# Designing a nanobody against a Limosilactobacillus GNAT-family acetyltransferase

The target acetyltransferase: MLSFRRATPNDLPRIVTIYNSAVPSHDITDDEMPITVDSRQEWLNHFNDRFPIWVVISDSTIIGWCSLGQFYPHQAYQFSAEISIYLASDTQGRGYGKQILNFIDQQITDNLDIKTVIAYVYENNLPSQKLFQKCGYQQCGVLPQISIIDGELRTLKIFVKHFNL

The starting nanobody: QVQLQESGGGLVQAGGSLRLSCAASGTDFSIYLMGWYRQAPGKERELVAGIRSNGLLVYADSVKGRFTISRDNAKNTVYLQMNSLKPEDTAVYYCAVITKSPYAERALLAYWGQGTQVTVSS

Predicted complex (target, then binder):
């Protein structure tokens, strides 16, 4: 059974470790270097009660993290969030992704003033695409050939779910 | 709000040249990429050339050596010099500005120009 709590600054080293281990094809950066704890201190500070970040706990161990980050720092986007879900590589394939998405849906429905949630998923990441679709997300866009990884142009898909309309 | 002004399309003979331009205004957010995509009838929109925020230039393999992208940062304007044009370059060319939220892992928004037709006759 998973439990969730808000992340604190003391969690940052574990959050970074999970990020570096769970996303082997680094995001869309040209630098294939792991991120550092120091590089993410200010990033962590931008989450708040409206746009939270949580750690995901199994058997007293942090095995993942998830967030609803403010989409853009502008009033036009005040009800819009980007969802992120990261699991340690040794915990994947256990149905945890669906449990995390269900937790986040409940938080949005009960506690948060968020109407639009956007997820970005690489075109070749079929498991994540299927997970979001099963949880009520729909593809709303595509960024064709937006990144280069190992000399290959890669396409990023955009998924959306609406709440409290 | 981002607004894009693009120009420079038209009809040209194979082997000829065109220069596209696109000026962006109203960008309150960090620009991740400025550049050009194209779409031929019945095909998906594809990247032609772009300038990343870190200065990296990106070209589709099909245009390398023939097309050159450049930017005038003072005017927030990107240019695409298209040389040695081929009939397969025929497409609607879209200026693109892609912004990234400073708070988010990937929160990318794409703003598209209206498109300009480039037609290369044989």
């Amino acid at each position: 059974m998973l439990s969730f709590r808000r992340a604190t600054p003391n969690d940052l080293p574990r959050i970074v470790t999970i990020y570096n281990s769970a996303v082997p094809s680094h995001d869309i950066t040209d630098d294939e270097m792991p991120i550092t704890v120091d590089s993410r201190q200010e990033w962590l500070n931008h989450f708040n009660d409206r746009f939270p970040i949580w750690v995901v706990i199994s058997d007293s161990t942090i095995i993942g993290w998830c967030s609803l980050g403010q989409f853009y720092p502008h009033q036009a986007y005040q009800f819009s969030a980007e969802i992120s879900i990261y699991l340690a590589s040794d915990t994947q394939g256990r149905g945890y992704g669906k449990q995390i998405l269900n937790f986040i849906d409940q938080q949005i429905t009960d506690n948060l003033d968020i109407k639009t949630v956007i997820a970005y998923v690489y075109e070749n990441n079929l498991p994540s695409q299927k997970l979001f679709q099963k949880c009520g997300y729909q593809q709303c866009g595509v960024l064709p050939q937006i990144s280069i990884i190992d000399g290959e142009l890669r396409t990023l898909k955009i998924f959306v779910k609406h709440f409290n309309l | 709000q981002v607004q894009l002004q693009e120009s420079g399309g038209g009809l040209v003979q194979a082997g000829g040249s065109l220069r596209l331009s696109c000026a962006a205004s109203g960008t309150d957010f960090s620009i991740y990429l400025m550049g050009w995509y194209r779409q031929a009838p019945g095909k998906e929109r594809e990247l032609v050339a772009g300038i990343r925020s870190n200065g990296l230039l990106v070209y589709a393999d099909s245009v390398k050596g023939r097309f050159t992208i450049s930017r005038d940062n003072a005017k927030n304007t990107v240019y695409l010099q298209m040389n040695s044009l081929k009939p397969e370059d025929t497409a609607v060319y879209y200026c693109a500005v892609i912004t990234k939220s400073p708070y988010a892992e990937r929160a990318l928004l794409a703003y598209w120009g209206q498109g300009t037709q480039v037609t290369v006759s044989s």

The site included a target loop spanning F71 to Y77, strands carrying E82, Y86 and Y120, a helix around W43, and a largely hydrophobic stretch from L143 to I148. Residues are numbered sequentially along each chain, without an antibody scheme. Every structure and change in binding described here was computed, and none was measured.

(1) We began with E105F in the nanobody's CDR3. The glutamate hydrogen-bonded to target S84 and Y86, while sitting near the like charge of target E82. The modelled interaction got much weaker, and no reliable binding geometry emerged. Phenylalanine removed the repulsion, but probably sacrificed more valuable polar contacts.

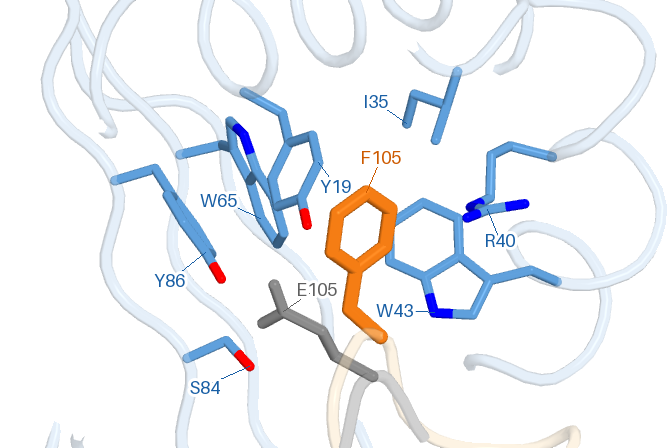
E105F, with the old side chain in gray, the new one in orange, and target residues including S84 and Y86 in blue. Throughout, dashed lines are the polar contacts of just the one model drawn; a bond that most other predictions lack is treated as absent in the text.

(2) L33K changed a CDR1 leucine that only grazed target I146. This was predicted to be severely damaging, leaving the nanobody's placement uncertain. A charge may have been unwelcome so near a hydrophobic surface.

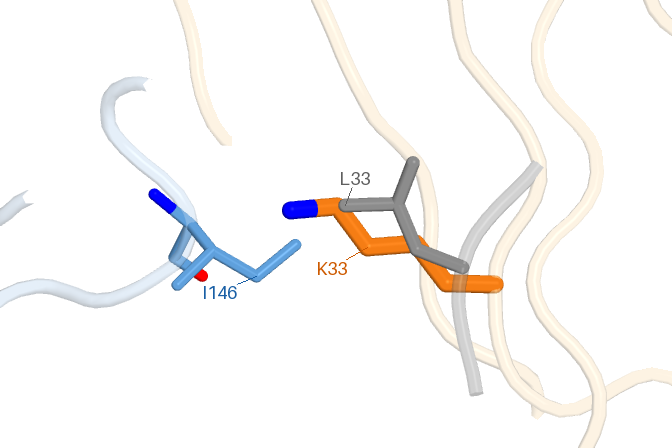
L33K, laid onto the earlier pose, beside target I146.

(3) Next door, M34R replaced a methionine with no lasting target contact. It was predicted to strengthen binding greatly and was carried forward. The arginine made no steady contact either, and nanobody K100 and L108 each lost an interaction, so the contacts did not explain the gain.

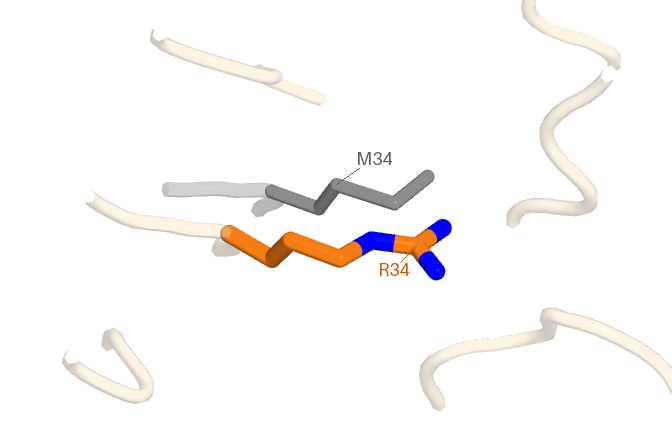
M34R, with no target residue close enough to draw.

(4) R106L altered a CDR3 arginine that hydrogen-bonded to the backbones of target I28 and Y120 and lay against L156. Binding was predicted to weaken relative to the M34R design. Leucine settled against target T29, D30, Y120 and Y122, and nanobody E105 gained a salt bridge to target R40. These gains may not have repaid the loss of a polar side chain among backbone groups.

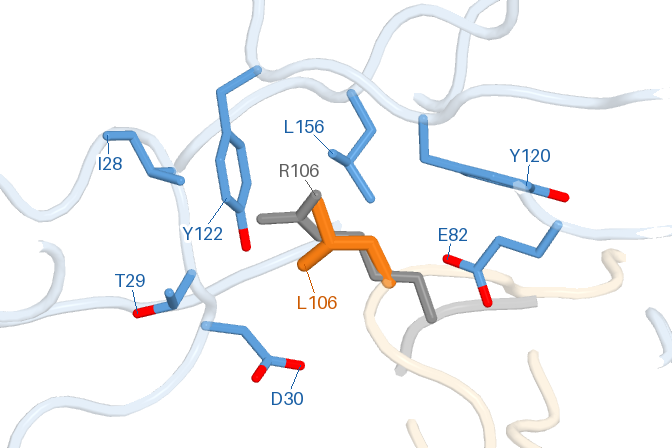
R106L among target I28, T29, D30, Y120 and Y122.

(5) Back in CDR1, Y32M replaced a tyrosine resting on target I146. The mutation was predicted to destabilize the complex badly, and no dependable arrangement was found. Perhaps a flexible chain could not stand in for the flat ring.

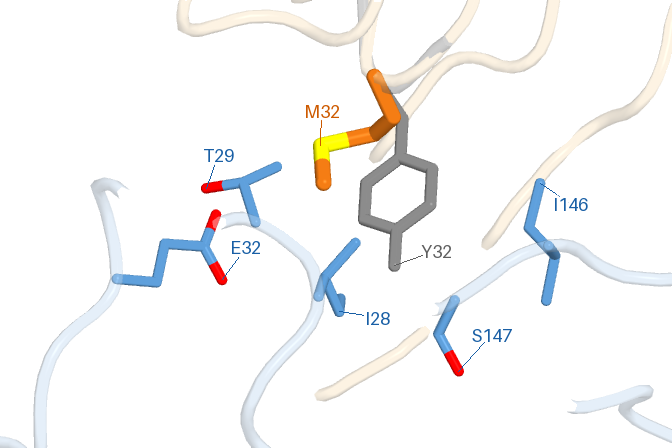
Y32M near target T29, I146 and S147.

(6) This step combined L33P, I98F and R106K. Nanobody L33 and I98 both leaned on target I146, while R106 reached target I28 and Y120. The modelled interaction became far weaker, with no clear docking. Proline could have distorted CDR1, or phenylalanine crowded I146, but the effects could not be separated.

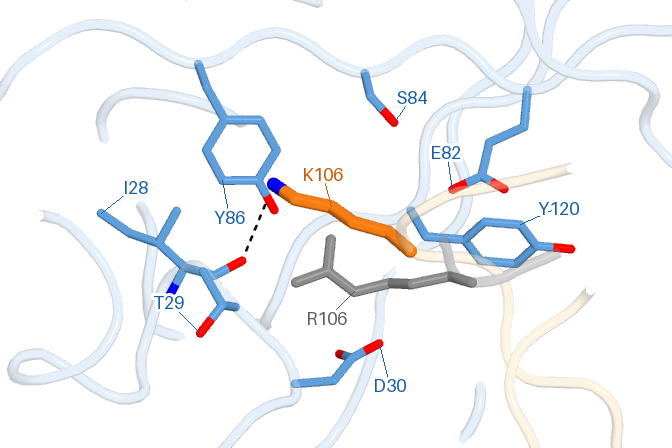
R106K near target I28, E82 and Y120.

(7) Y103K, R106V and L108F all fell in CDR3. Y103 had touched target E42, W43 and H46, R106 had met target I28 and Y120, and L108 had lain against target L143. Together they were predicted to weaken binding sharply. The geometry was unresolved, possibly because several of the loop's supports changed at once.

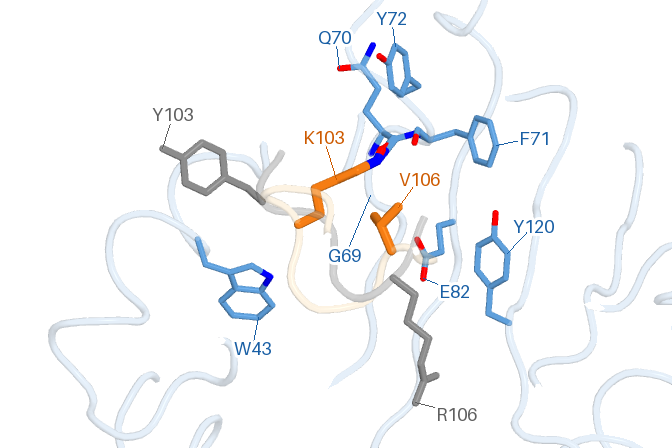
R106V and Y103K with target W43, Q70, E82 and Y120.

(8) A104Y replaced a CDR3 alanine that just brushed target E82. The prediction was a heavily destabilized complex with no settled structure. There was probably too little room for a ring.

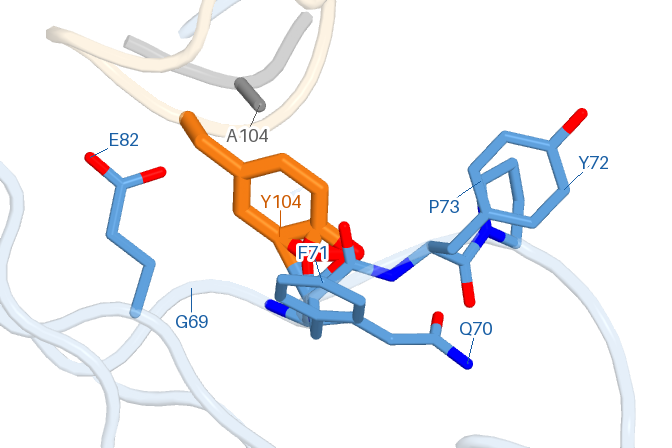
A104Y near target Q70, F71 and E82.

(9) L33R, T99I and L109F came together. L33 had contacted target I146, T99 had hydrogen-bonded to target Y72, and L109 had nestled against target F71 and Y72. The set was predicted to be very damaging, and its contacts were uncertain. Charge at position 33 was again a suspect, as were the lost hydroxyl and the added bulk.

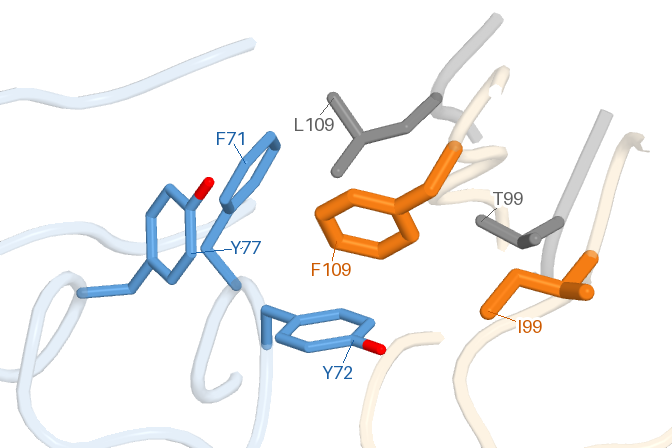
L109F and T99I beside target F71, Y72 and Y77.

(10) Next came T99V, Y103G and A110V, at CDR3 residues that respectively bonded to target Y72, rested on the helix and skimmed target L143. Predicted binding fell steeply, without a trustworthy model of the complex. Losing the threonine hydroxyl or the tyrosine ring might have been responsible, though neither loss was tested alone.

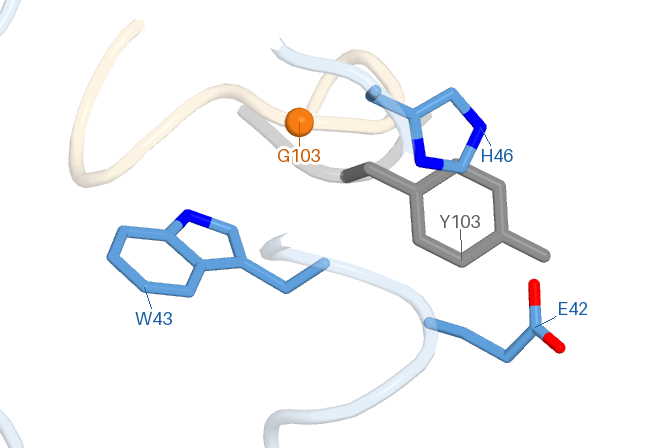
Y103G beside target E42, W43 and H46.

(11) I98L exchanged a CDR3 isoleucine lying against target I146 for its isomer. The modelled interaction got far weaker, and the nanobody found no convincing position. With size and hydrophobicity preserved, the branching of the side chain probably mattered.

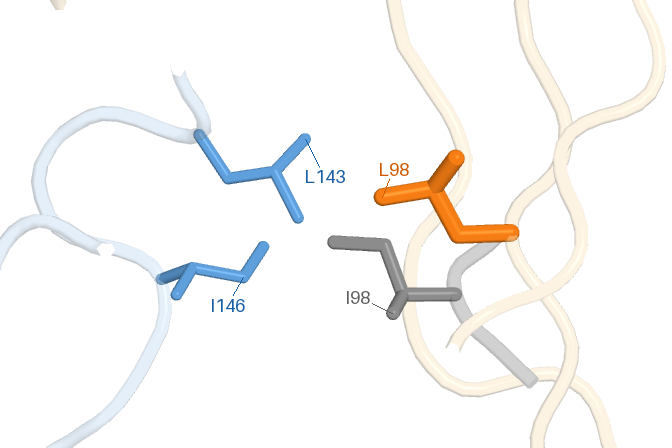
I98L beside target L143 and I146.

(12) R106Q returned to the arginine spanning target I28, Y120 and L156. It was predicted to be advantageous and joined M34R in the best design so far. Glutamine kept the backbone bond to target E82 and the packing against Y120. Nanobody E105 escaped the charge of target E82, gaining a salt bridge to R40 and a hydrogen bond to W43. Leucine had allowed that salt bridge too, so glutamine's polarity may have made the difference.

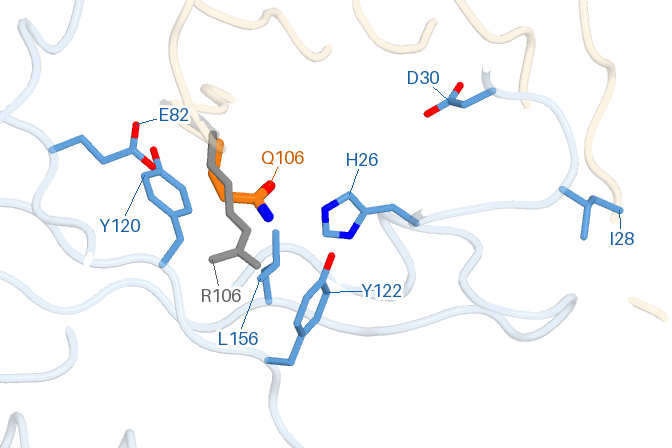
R106Q among target I28, E82, Y120 and L156.

(13) F29D in CDR1 arrived with R52Y and S53G in CDR2. F29 had covered target Y72, P73 and H74, R52 had scarcely reached target I148, and S53 had no stable partner. The combination was predicted to stabilize the complex greatly, and all three were kept. D29 hydrogen-bonded to target H74. Y52 spread over target T29, I146 and I148 and bonded to the I146 backbone, while G53 stayed out of contact. Nanobody Y32 also gained hydrogen bonds to target T29, I146 and S147. Better coverage of this patch plausibly helped, although no single mutation could take the credit.

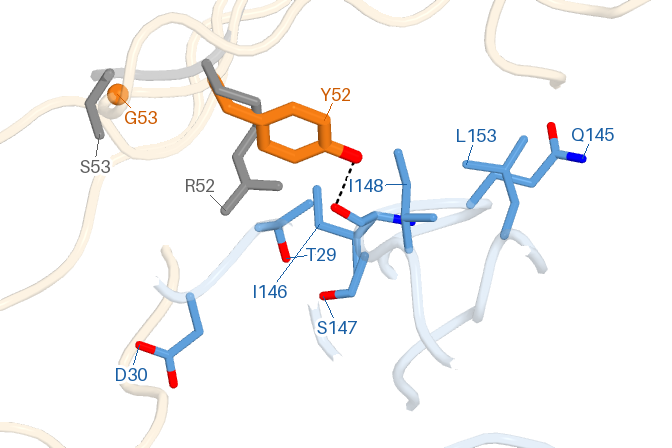
R52Y and S53G near target T29, I146 and I148.

(14) Y52N, I98V and S101W followed. Y52 and I98 had shared target I146, and S101 had bonded to the backbone of target F71. Against the best design so far, the modelled interaction was much weaker. V98 still touched I146, and W101 met target H46, Q70, Y72 and P73, but N52 hardly reached target I148. The loss of the tyrosine's contacts and the serine's bond may have outweighed the new packing.

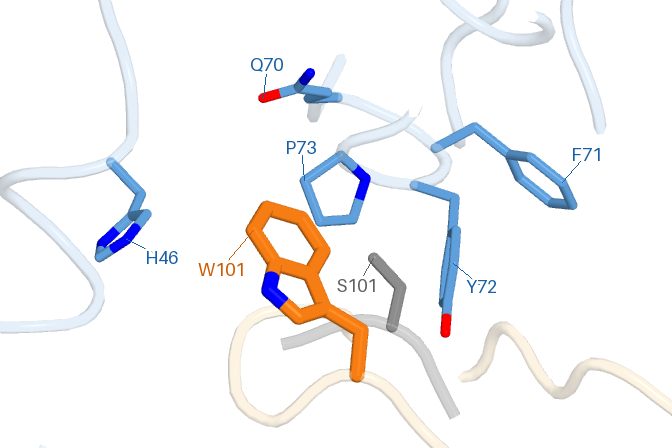
S101W among target H46, Q70, F71, Y72 and P73.

(15) Y103R, E105H and L108W changed CDR3 again. Y103 had lain on the target helix, E105 had bonded to target Y19, R40, W43 and Y86, and L108 had touched target L143. They were predicted to be highly damaging, and no credible complex formed in the model. Removing the glutamate was a likely contributor, as in the first step, though it was not isolated here.

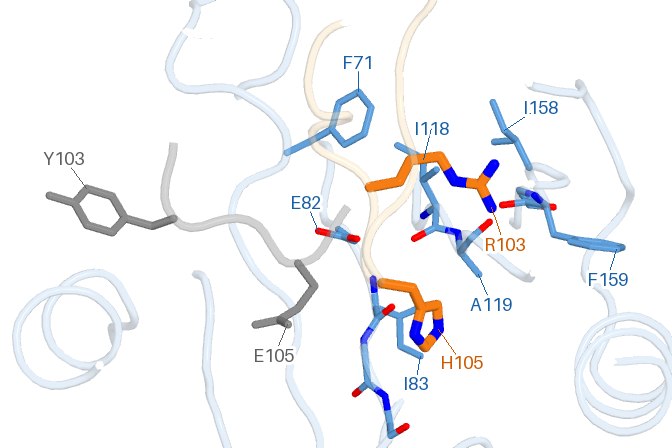
E105H and Y103R, laid onto the earlier pose, with target F71, E82 and S84.

The best design overall came from step 13, carried F29D, M34R, R52Y, S53G and R106Q, and was predicted to bind far more strongly than the start.

Its sequence: QVQLQESGGGLVQAGGSLRLSCAASGTDDSIYLRGWYRQAPGKERELVAGIYGNGLLVYADSVKGRFTISRDNAKNTVYLQMNSLKPEDTAVYYCAVITKSPYAEQALLAYWGQGTQVTVSS

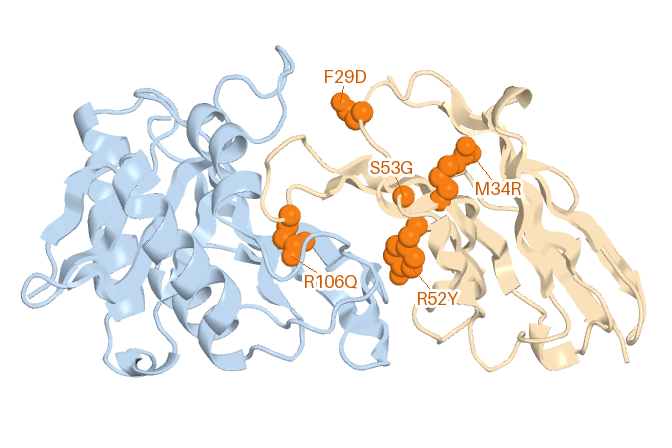
The final complex, with the target in pale blue, the nanobody in pale orange and the mutated side chains as orange spheres.

So what did this target want? In CDR3, the predictions favored a glutamate at 105 for the polar site around target R40 and Y86, a small residue at 104, and a neutral, polar glutamine at 106. Around target I146, they favored tyrosine at 32, isoleucine at 98 and leucine at 33, along with tyrosine at 52 in the company of D29 and G53. Arginine at 34 was favored without any steady contact. Nanobody T99, S101 and L109 held the target's Y72 loop, Y103 its helix and L108 its L143, though these positions were only varied in groups. The predictions argued against positive charge at 33, bulk at 104, hydrophobic replacements at 105 or 106, and assuming that a swap as modest as I98L would be tolerated.